# Side-chain substitutions in a minibinder for a bacterial four-helix bundle

The target is a bacterial four-helix bundle protein.

Target sequence: MGIVRTFEDLECWKKGTRLRREIAITIKQYPDYEKYGIVSQMRRSSRSITHNISEGYGRYHYKENVQFCRTARGSIYELLDQIIVSKDEGYIDLKRYEELRLMITDCTKVLNGYINYLIKAKDK

Starting minibinder sequence: MPAEEERRDLEDEIATDRDIGVVLLGHIEDYVERLRRGERSEKLISSLVRSIREARKNAASIRKKAARLKEVRKEVLKEYVEEARRARRQ

Structure prediction before any mutation:
């Protein structure tokens, strides 16, 4: 029996998944008046990270893959702004902010390395 | 802490190299499936050979970085012990 693990084996996808899960937990504590504001925005941004990494992998060709991964990177920076706003509004304390920021940094570094490889590979 | 920075950089590089390996494996599997279904071309065979060579280089890179990471982790522990010693002297 072969259990096919595709994009699930990508470290950038795994890091994005951990980040997405932590965001889902974090936004549960936000005030109700943010339900359709920053809570909705953060949910969307965090899910977009892993969605785009997985779709890029499913496209197969390096050129198409890199385009989706660039979109995933954009969603990471969008999420970074959202956690900065969350700290400024007092929805998360400094400790939680630093934890999430470290996770964002780790995901960005691995994703950047992956993107750089894909760019080089698509030109061959 | 210099050793701590190197540790994090190596961990990130290994993670990236693993992702490269996942992509290369996927391409190799596709090339083999196309051959199994009867596709024959010099380009297909060249792509398969190139991907296998890249995968071998990638595996070697991971092994080298993993060996260095093991040593750097020892250095991180030493720096932590030295920091704790300095704190006690104050």
């Amino acid at each position: 029996m072969g259990i096919v693990r595709t994009f699930e084996d990508l470290e950038c996808w795994k890091k994005g998944t951990r980040l997405r899960r932590e965001i889902a937990i974090t936004i549960k504590q936000y005030p109700d008046y943010e339900k359709y504001g920053i809570v909705s925005q953060m949910r969307r941004s965090s899910r977009s990270i892993t969605h785009n990494i997985s779709e890029g992998y499913g496209r197969y060709h390096y050129k198409e893959n890199v385009q989706f991964c660039r979109t995933a990177r954009g969603s990471i920076y969008e999420l970074l702004d959202q956690i900065i706003v969350s700290k400024d509004e007092g929805y998360i304390d400094l400790k939680r902010y630093e934890e999430l920021r470290l996770m964002i940094t780790d995901c960005t570094k691995v994703l950047n390395g992956y993107i750089n490889y894909l760019i080089k590979a698509k030109d061959k | 802490m210099p050793a701590e920075e190197e540790r994090r950089d190596l961990e990130d590089e290994i993670a990236t190299d693993r992702d490269i390996g996942v992509v290369l494996l996927g391409h190799i599997e596709d090339y083999v499936e196309r051959l199994r279904r009867g596709e024959r071309s010099e380009k297909l065979i060249s792509s398969l050979v190139r991907s296998i060579r890249e995968a071998r280089k990638n595996a070697a890179s991971i092994r080298k970085k993993a060996a260095r990471l093991k040593e750097v982790r020892k250095e991180v522990l030493k720096e932590y012990v030295e920091e704790a010693r300095r704190a006690r002297r104050q």

All structures here are computer predictions, and every outcome is calculated from the modelled interface rather than measured.

## Trial 1

Q: What happens on changing the binder's glutamate 29 to aspartate, in its first helix?

A: The modelled interface improves, and this design replaces the starting one as the reference, the best so far and the basis for further substitutions. Neither side chain makes a lasting contact with the target, so the contacts do not explain the gain.

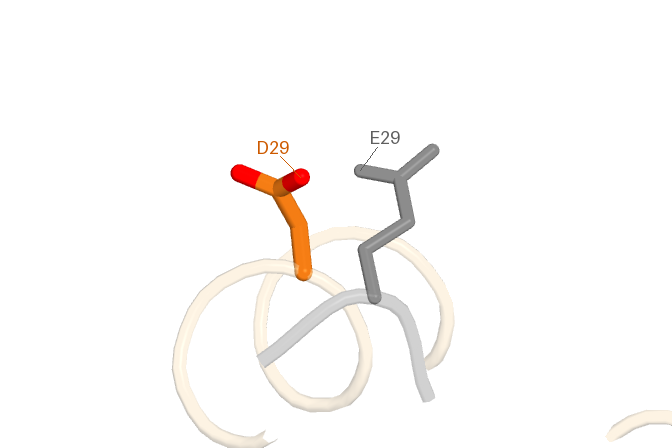
Glutamate 29 to aspartate, with no target residue near enough to draw; close-ups show the old side chain in gray, the new in orange and target residues in blue. These views use one predicted model apiece and draw its polar contacts as dashes; the description keeps to bonds found in a majority of the models.

## Trial 2

Q: What follows from changing arginine 18 to leucine and leucine 24 to arginine, both in the binder's first helix?

A: The design ranks far lower and is dropped. In the reference, Arg18 only grazes the target's Glu11, and Leu24 its Tyr62 and Tyr117. The variant cannot be placed reliably on the target, so there are no new contacts to compare, and neither substitution can be singled out.

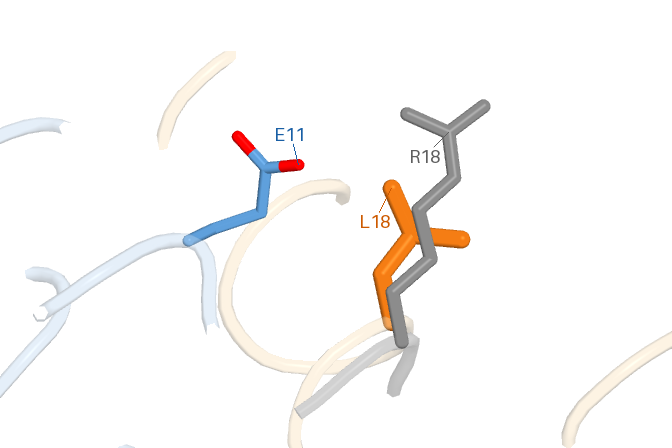
Arginine 18 to leucine, with the target's Glu11.

## Trial 3

Q: How does the binder fare on changing aspartate 12 to asparagine, earlier in the same helix?

A: The substitution is predicted to be helpful and enters the reference. Asp12 only brushes the target's Lys109, whereas Asn12 hydrogen-bonds to the target's Asp106 and rests against it and Val110. The binder's Arg8 also settles against the target's Leu102 and Asp106, and the binder's Asp9 pairs with Lys109, although its Glu54 loses a salt bridge to the target's Lys124. A neutral amide probably suits this spot because it can donate a hydrogen bond to a carboxylate that would repel aspartate.

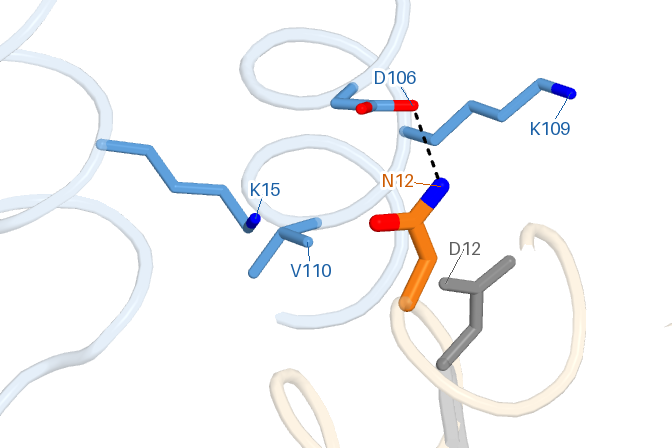
Aspartate 12 to asparagine, with the target's Lys15, Asp106, Lys109 and Val110.

## Trial 4

Q: What is the effect of changing the binder's threonine 16 to valine, one turn along?

A: The ranking is about the same, and the reference stands. Thr16 lies against the target's Gly113 and hydrogen-bonds to the backbone of its Val110. Valine, similar in shape but lacking the hydroxyl, nestles against both, while the binder's Arg18 gains a salt bridge to the target's Glu11. These gains may offset the lost bond.

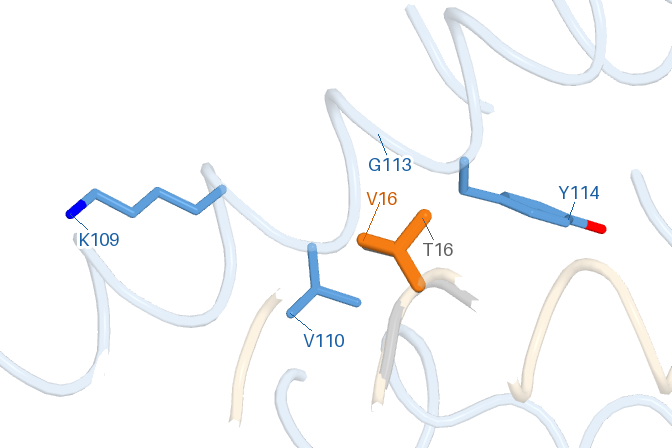
Threonine 16 to valine, with the target's Lys109, Val110, Gly113 and Tyr114.

## Trial 5

Q: What comes of changing isoleucine 20 to tryptophan, on the same face of the binder?

A: The modelled interface deteriorates, so isoleucine stays. Ile20 leans on the target's Tyr117, and tryptophan additionally reaches Tyr62 and Ala121. The binder's Thr16 and Asp17 gain contact with Tyr117, but Thr16 loses its backbone hydrogen bond and the binder's His27 leaves the target's Tyr60. The bulky ring may shift the helix enough to cancel the value of its extra contacts.

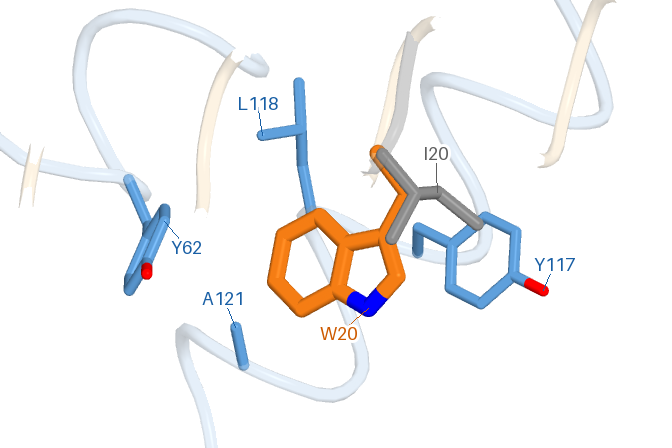
Isoleucine 20 to tryptophan, with the target's Tyr62, Tyr117, Leu118 and Ala121.

## Trial 6

Q: What happens on changing valine 22 to leucine, midway along the binder's first helix?

A: This is predicted to be harmless, but brings no gain and is not kept. Val22 touches the target's Asp9, Leu10 and Tyr57. Leucine lets go of Tyr57, while the binder's Glu54 regains its salt bridge to the target's Lys124. Either aliphatic side chain seems acceptable.

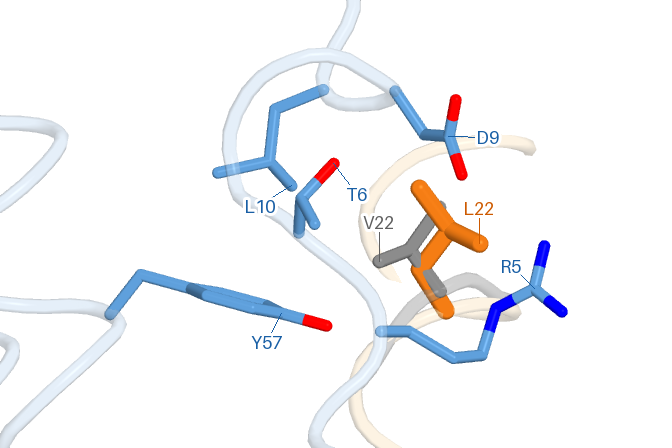
Valine 22 to leucine, with the target's Arg5, Thr6, Asp9, Leu10 and Tyr57.

## Trial 7

Q: How does the binder respond to changing asparagine 12 to serine and nearby alanine 15 to arginine?

A: The modelled interface deteriorates sharply, and both are discarded. Serine keeps none of Asn12's hold on the target's Asp106 and Val110. Arginine, like Ala15, touches the target's Glu11 and Val110, but brings a positive charge close to its Lys109. The binder's Arg8 and Asp9 also lose the contacts gained in trial 3. A lost hydrogen bond and charge repulsion could both contribute.

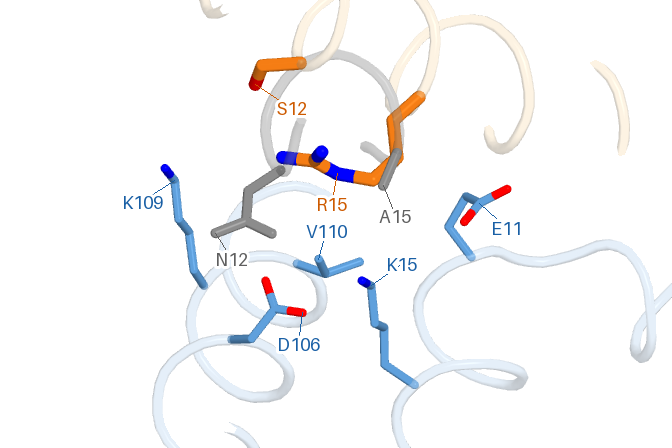
Alanine 15 to arginine and asparagine 12 to serine, with the target's Glu11, Lys15, Asp106, Lys109 and Val110.

## Trial 8

Q: What results from changing the binder's isoleucine 20 to valine and leucine 24 to methionine, a turn apart?

A: The pair ranks lower and is set aside. Val20 still rests on the target's Tyr117, and Met24 skims it just as leucine does. The binder's Val23 gains contact with that ring, while Thr16 loses its bond to the target's backbone. These small shifts do not clearly explain the decline or assign it to either substitution.

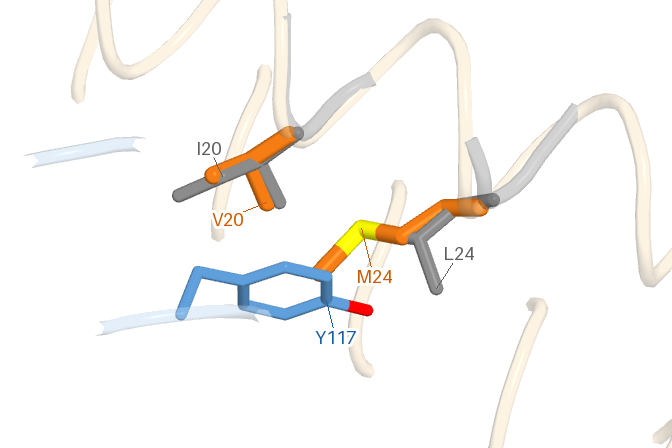
Isoleucine 20 to valine and leucine 24 to methionine, with the target's Tyr117.

## Trial 9

Q: What is the effect of changing alanine 15 to leucine in the binder's first helix?

A: It is predicted to be harmful, and alanine remains. Both residues touch the target's Glu11 and Val110. With leucine, the binder's Arg18 gains a salt bridge to Glu11, but its Arg8 and Asn12 no longer lie snugly against the target's Asp106. Bulk here may prop the helix away from the target, which would also fit trial 7.

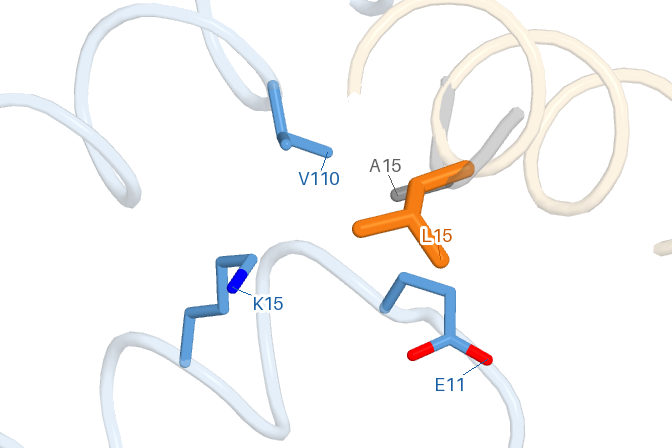
Alanine 15 to leucine, with the target's Glu11, Lys15 and Val110.

## Trial 10

Q: What follows from changing the binder's aspartate 29 to arginine, reversing its charge?

A: The modelled interface is essentially unchanged, so the reference keeps aspartate. Asp29 has no persistent partner, and arginine merely grazes the target's Val4. At this stage, the sign of the charge here appears to matter little.

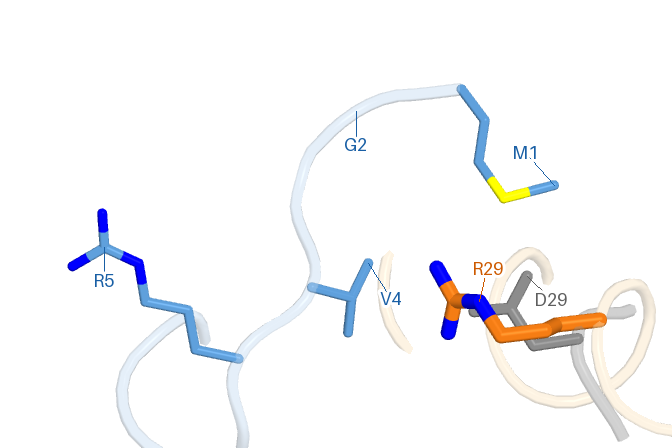
Aspartate 29 to arginine, with the target's Met1, Gly2, Val4 and Arg5.

## Trial 11

Q: What happens on changing aspartate 19 to histidine, near the middle of the binder's first helix?

A: The design ranks far lower and is not kept. Asp19 sits against the target's Leu10, Glu11 and Tyr114 and hydrogen-bonds to the backbone of Glu11 and Cys12. With histidine, no dependable binding arrangement is predicted. Backbone NH groups at the start of a helix suit a carboxylate, and a bulkier, mostly neutral ring is probably a poor replacement.

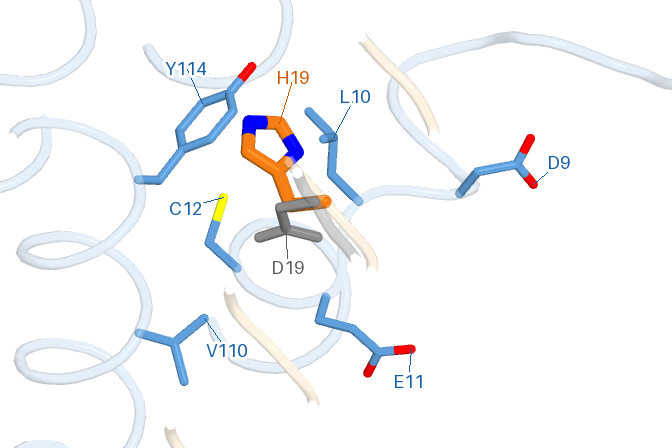
Aspartate 19 to histidine, overlaid on the reference pose, with the target's Asp9, Leu10, Glu11, Cys12, Val110 and Tyr114.

## Trial 12

Q: What about changing the binder's aspartate 19 to glutamate?

A: The substitution is predicted to be very harmful, and aspartate stays. Again the model finds no trustworthy placement for the binder. Since the charge is preserved, geometry seems to matter too: an extra methylene may carry the carboxylate past the target backbone that Asp19 grips.

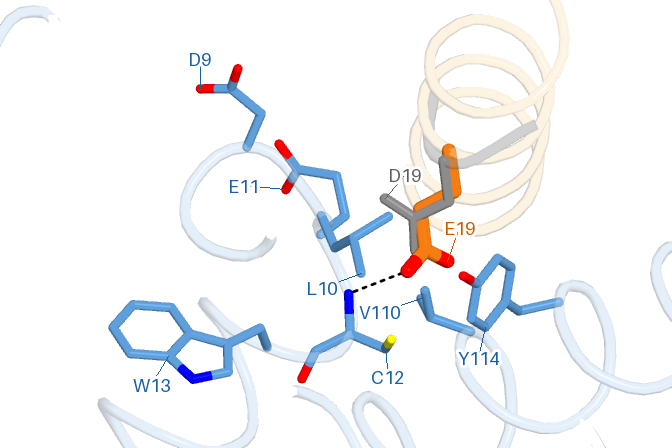
Aspartate 19 to glutamate, with the target's Asp9, Leu10, Glu11, Cys12, Trp13, Val110 and Tyr114.

## Trial 13

Q: How does the binder fare on changing asparagine 12 to glutamine?

A: The modelled interface deteriorates greatly, so asparagine is retained. Glutamine lies against the target's Lys109 instead of engaging Asp106 and Val110. The binder's Arg8 loses its hold on the target's Leu102 and Asp106, and the binder's Asp9 loses its salt bridge to Lys109. The amide apparently needs asparagine's exact reach.

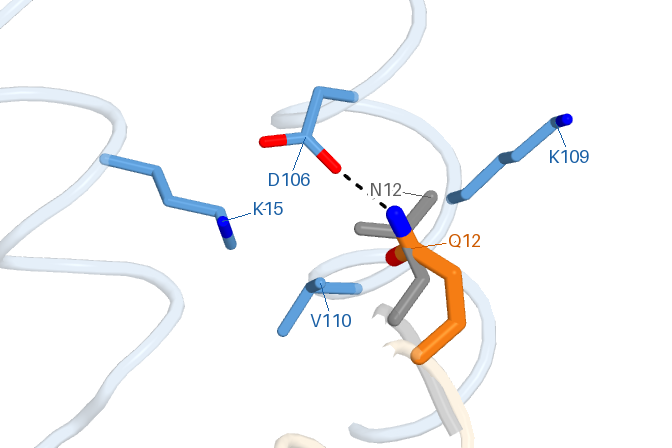
Asparagine 12 to glutamine, with the target's Lys15, Asp106, Lys109 and Val110.

## Trial 14

Q: What comes of changing threonine 16 to valine and glycine 26 to asparagine, both in the binder's first helix?

A: The pair ranks higher and becomes the reference. Val16 again trades threonine's hydrogen bond for nonpolar contact around the target's Val110 and Gly113. Where Gly26 has no partner, asparagine hydrogen-bonds to the target's Arg5 and Tyr57. The binder's Val22, Val23 and His27 give up some contact with target tyrosines, though Val23 gains Tyr117. Because valine alone makes little difference in trial 4, Asn26 is the likely source of the gain.

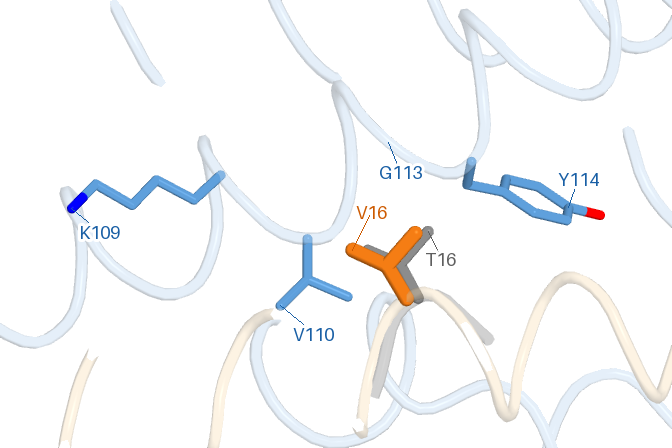
Threonine 16 to valine, with the target's Lys109, Val110, Gly113 and Tyr114.

## Trial 15

Q: What results from changing arginine 18 to lysine and histidine 27 to asparagine, in the same binder helix?

A: The modelled interface improves, and both join the reference. Lys18 still touches the target's Glu11, shedding both arginine's salt bridge to it and a like-charge approach to the target's Lys14. Asn27 keeps histidine's hydrogen bond to the target's Tyr62 with less bulk. The binder's Val23 regains Tyr62, its Leu25 backbone bonds to the target's Arg5, and its Asp30 bonds to the target's Tyr60. Less repulsion or a closer fit could be responsible, and neither substitution is tested alone.

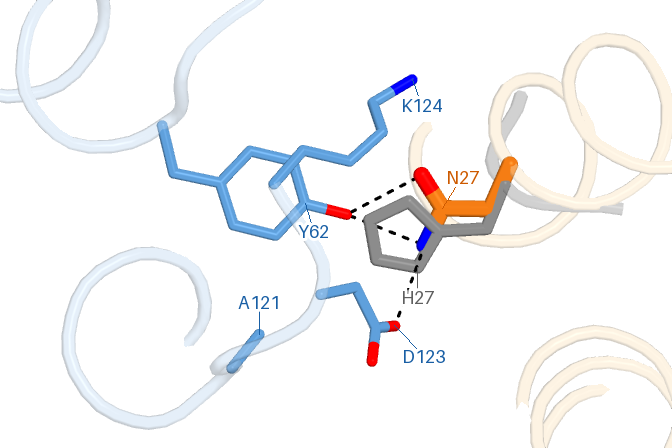
Histidine 27 to asparagine, with the target's Tyr62, Ala121, Asp123 and Lys124.

## Trial 16

Q: What is the effect of changing the binder's aspartate 19 to alanine?

A: The design ranks far lower, leaving the reference as it is. Alanine touches the target's Tyr114 but loses aspartate's contacts with Leu10 and Glu11 and its bonds to the backbone of Glu11 and Cys12. Farther along, hydrogen bonds from the binder's Leu25 and Asn26 to the target's Arg5 disappear, as does that from Asp30 to Tyr60. Asp19 thus appears to position much of the helix.

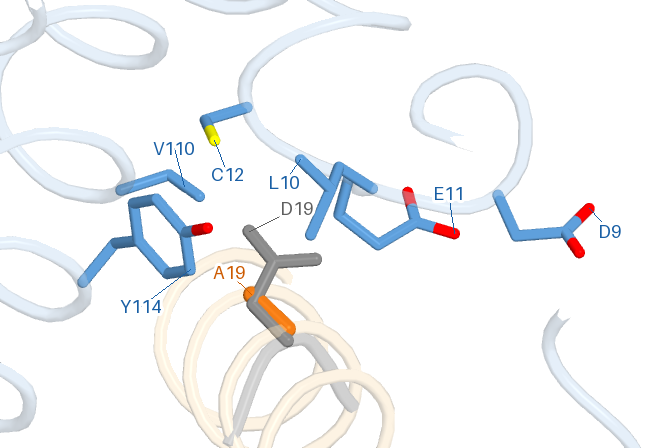
Aspartate 19 to alanine, with the target's Asp9, Leu10, Glu11, Cys12, Val110 and Tyr114.

## Trial 17

Q: What follows from changing arginine 8 to tyrosine and leucine 24 to phenylalanine, far apart on the binder's first helix?

A: Together they are predicted to be harmful, and neither is kept. Arg8 lies along the target's Leu102 and forms a salt bridge with Asp106, whereas tyrosine hydrogen-bonds to Asp106 and leans on Lys109. Phe24 meets the target's Tyr117 more fully than leucine does. However, the binder's Asn12 loses Asp106, and its Asp9 loses Lys109. Disruption of this polar network is a plausible cause, though the substitutions cannot be separated.

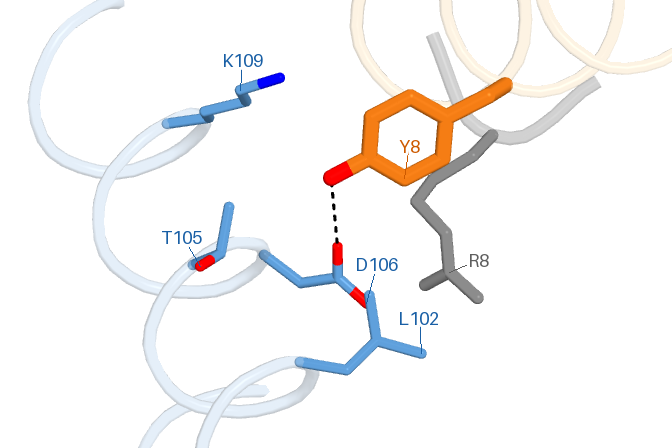
Arginine 8 to tyrosine, with the target's Leu102, Thr105, Asp106 and Lys109.

## Trial 18

Q: How does the binder respond to changing tyrosine 31 to lysine, late in its first helix?

A: The ranking holds about level, and tyrosine stays. Tyr31 only skims the target's terminal Asp123 and Lys124. Lysine forms a salt bridge with Asp123, but the binder's Arg50 loses its own, so the residue may simply swap partners. The binder's Glu54 also gains contact with the target's Tyr117, while its Asp30 eases off Tyr60.

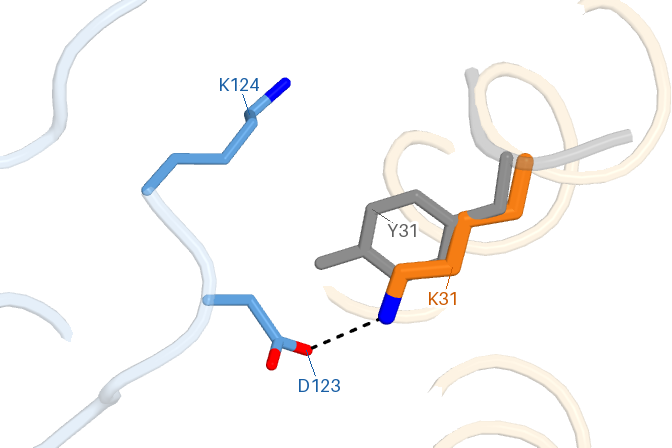
Tyrosine 31 to lysine, with the target's Asp123 and Lys124.

## Trial 19

Q: What happens on changing leucine 25 to valine in the binder's first helix?

A: It is predicted to be harmless, without displacing the reference. Both side chains rest against the target's Arg5. The backbone hydrogen bond to Arg5 is absent with valine, while the binder's Tyr31 gains contact with the target's Asp123. This position seems to tolerate the smaller side chain.

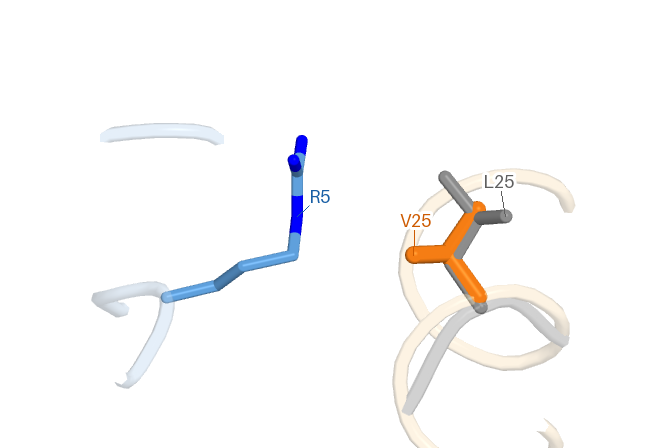
Leucine 25 to valine, with the target's Arg5.

## The best design

The reference from trial 15 is the best overall. It ranks far higher than the start and has a confidently predicted interface, carrying the new binder residues Asn12, Val16, Lys18, Asn26, Asn27 and Asp29.

Final sequence: MPAEEERRDLENEIAVDKDIGVVLLNNIDDYVERLRRGERSEKLISSLVRSIREARKNAASIRKKAARLKEVRKEVLKEYVEEARRARRQ

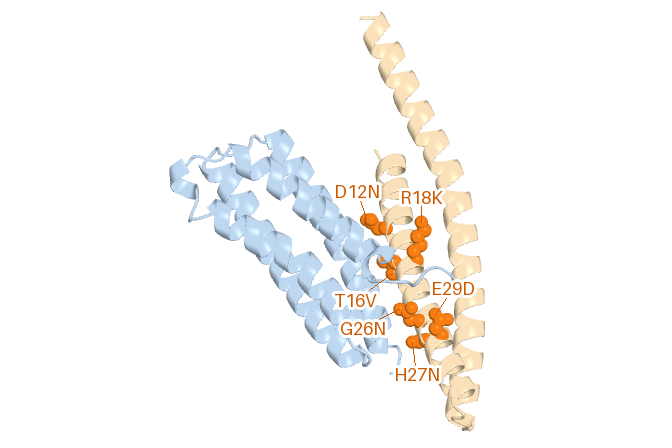
The final complex, with the target in pale blue, the binder in pale orange and side chains that differ from the start as orange spheres.

## What this target wants from a binder

The predictions favor an interface carried mainly by the binder's first helix, with short polar side chains at precise positions. Asp19 bonds to the backbone of the target's Glu11 and Cys12, and histidine, glutamate and alanine all rank far lower. Asn12 engages the target's Asp106, supported by the binder's salt bridges from Arg8 to Asp106 and from Asp9 to Lys109. Asn26 reaches the target's Arg5 and Tyr57, and Asn27 its Tyr62.

Between these anchors, the models favor modest nonpolar side chains: Ala15 against the target's Val110, Ile20 against Tyr117, and Val23 among Tyr62, Tyr114, Tyr117 and Leu118. Binder positions 16, 22, 25 and 31 accept the alternatives tried. Position 29 takes aspartate or arginine about equally when tested, although Asp29 pairs with the target's Arg5 in the final model.

The predictions argue against lengthening the side chains at binder positions 12 and 19, placing an acid at 12, or adding bulk at 15 or 20. An added contact tends to bring no predicted gain when it comes at the cost of the polar contacts around it.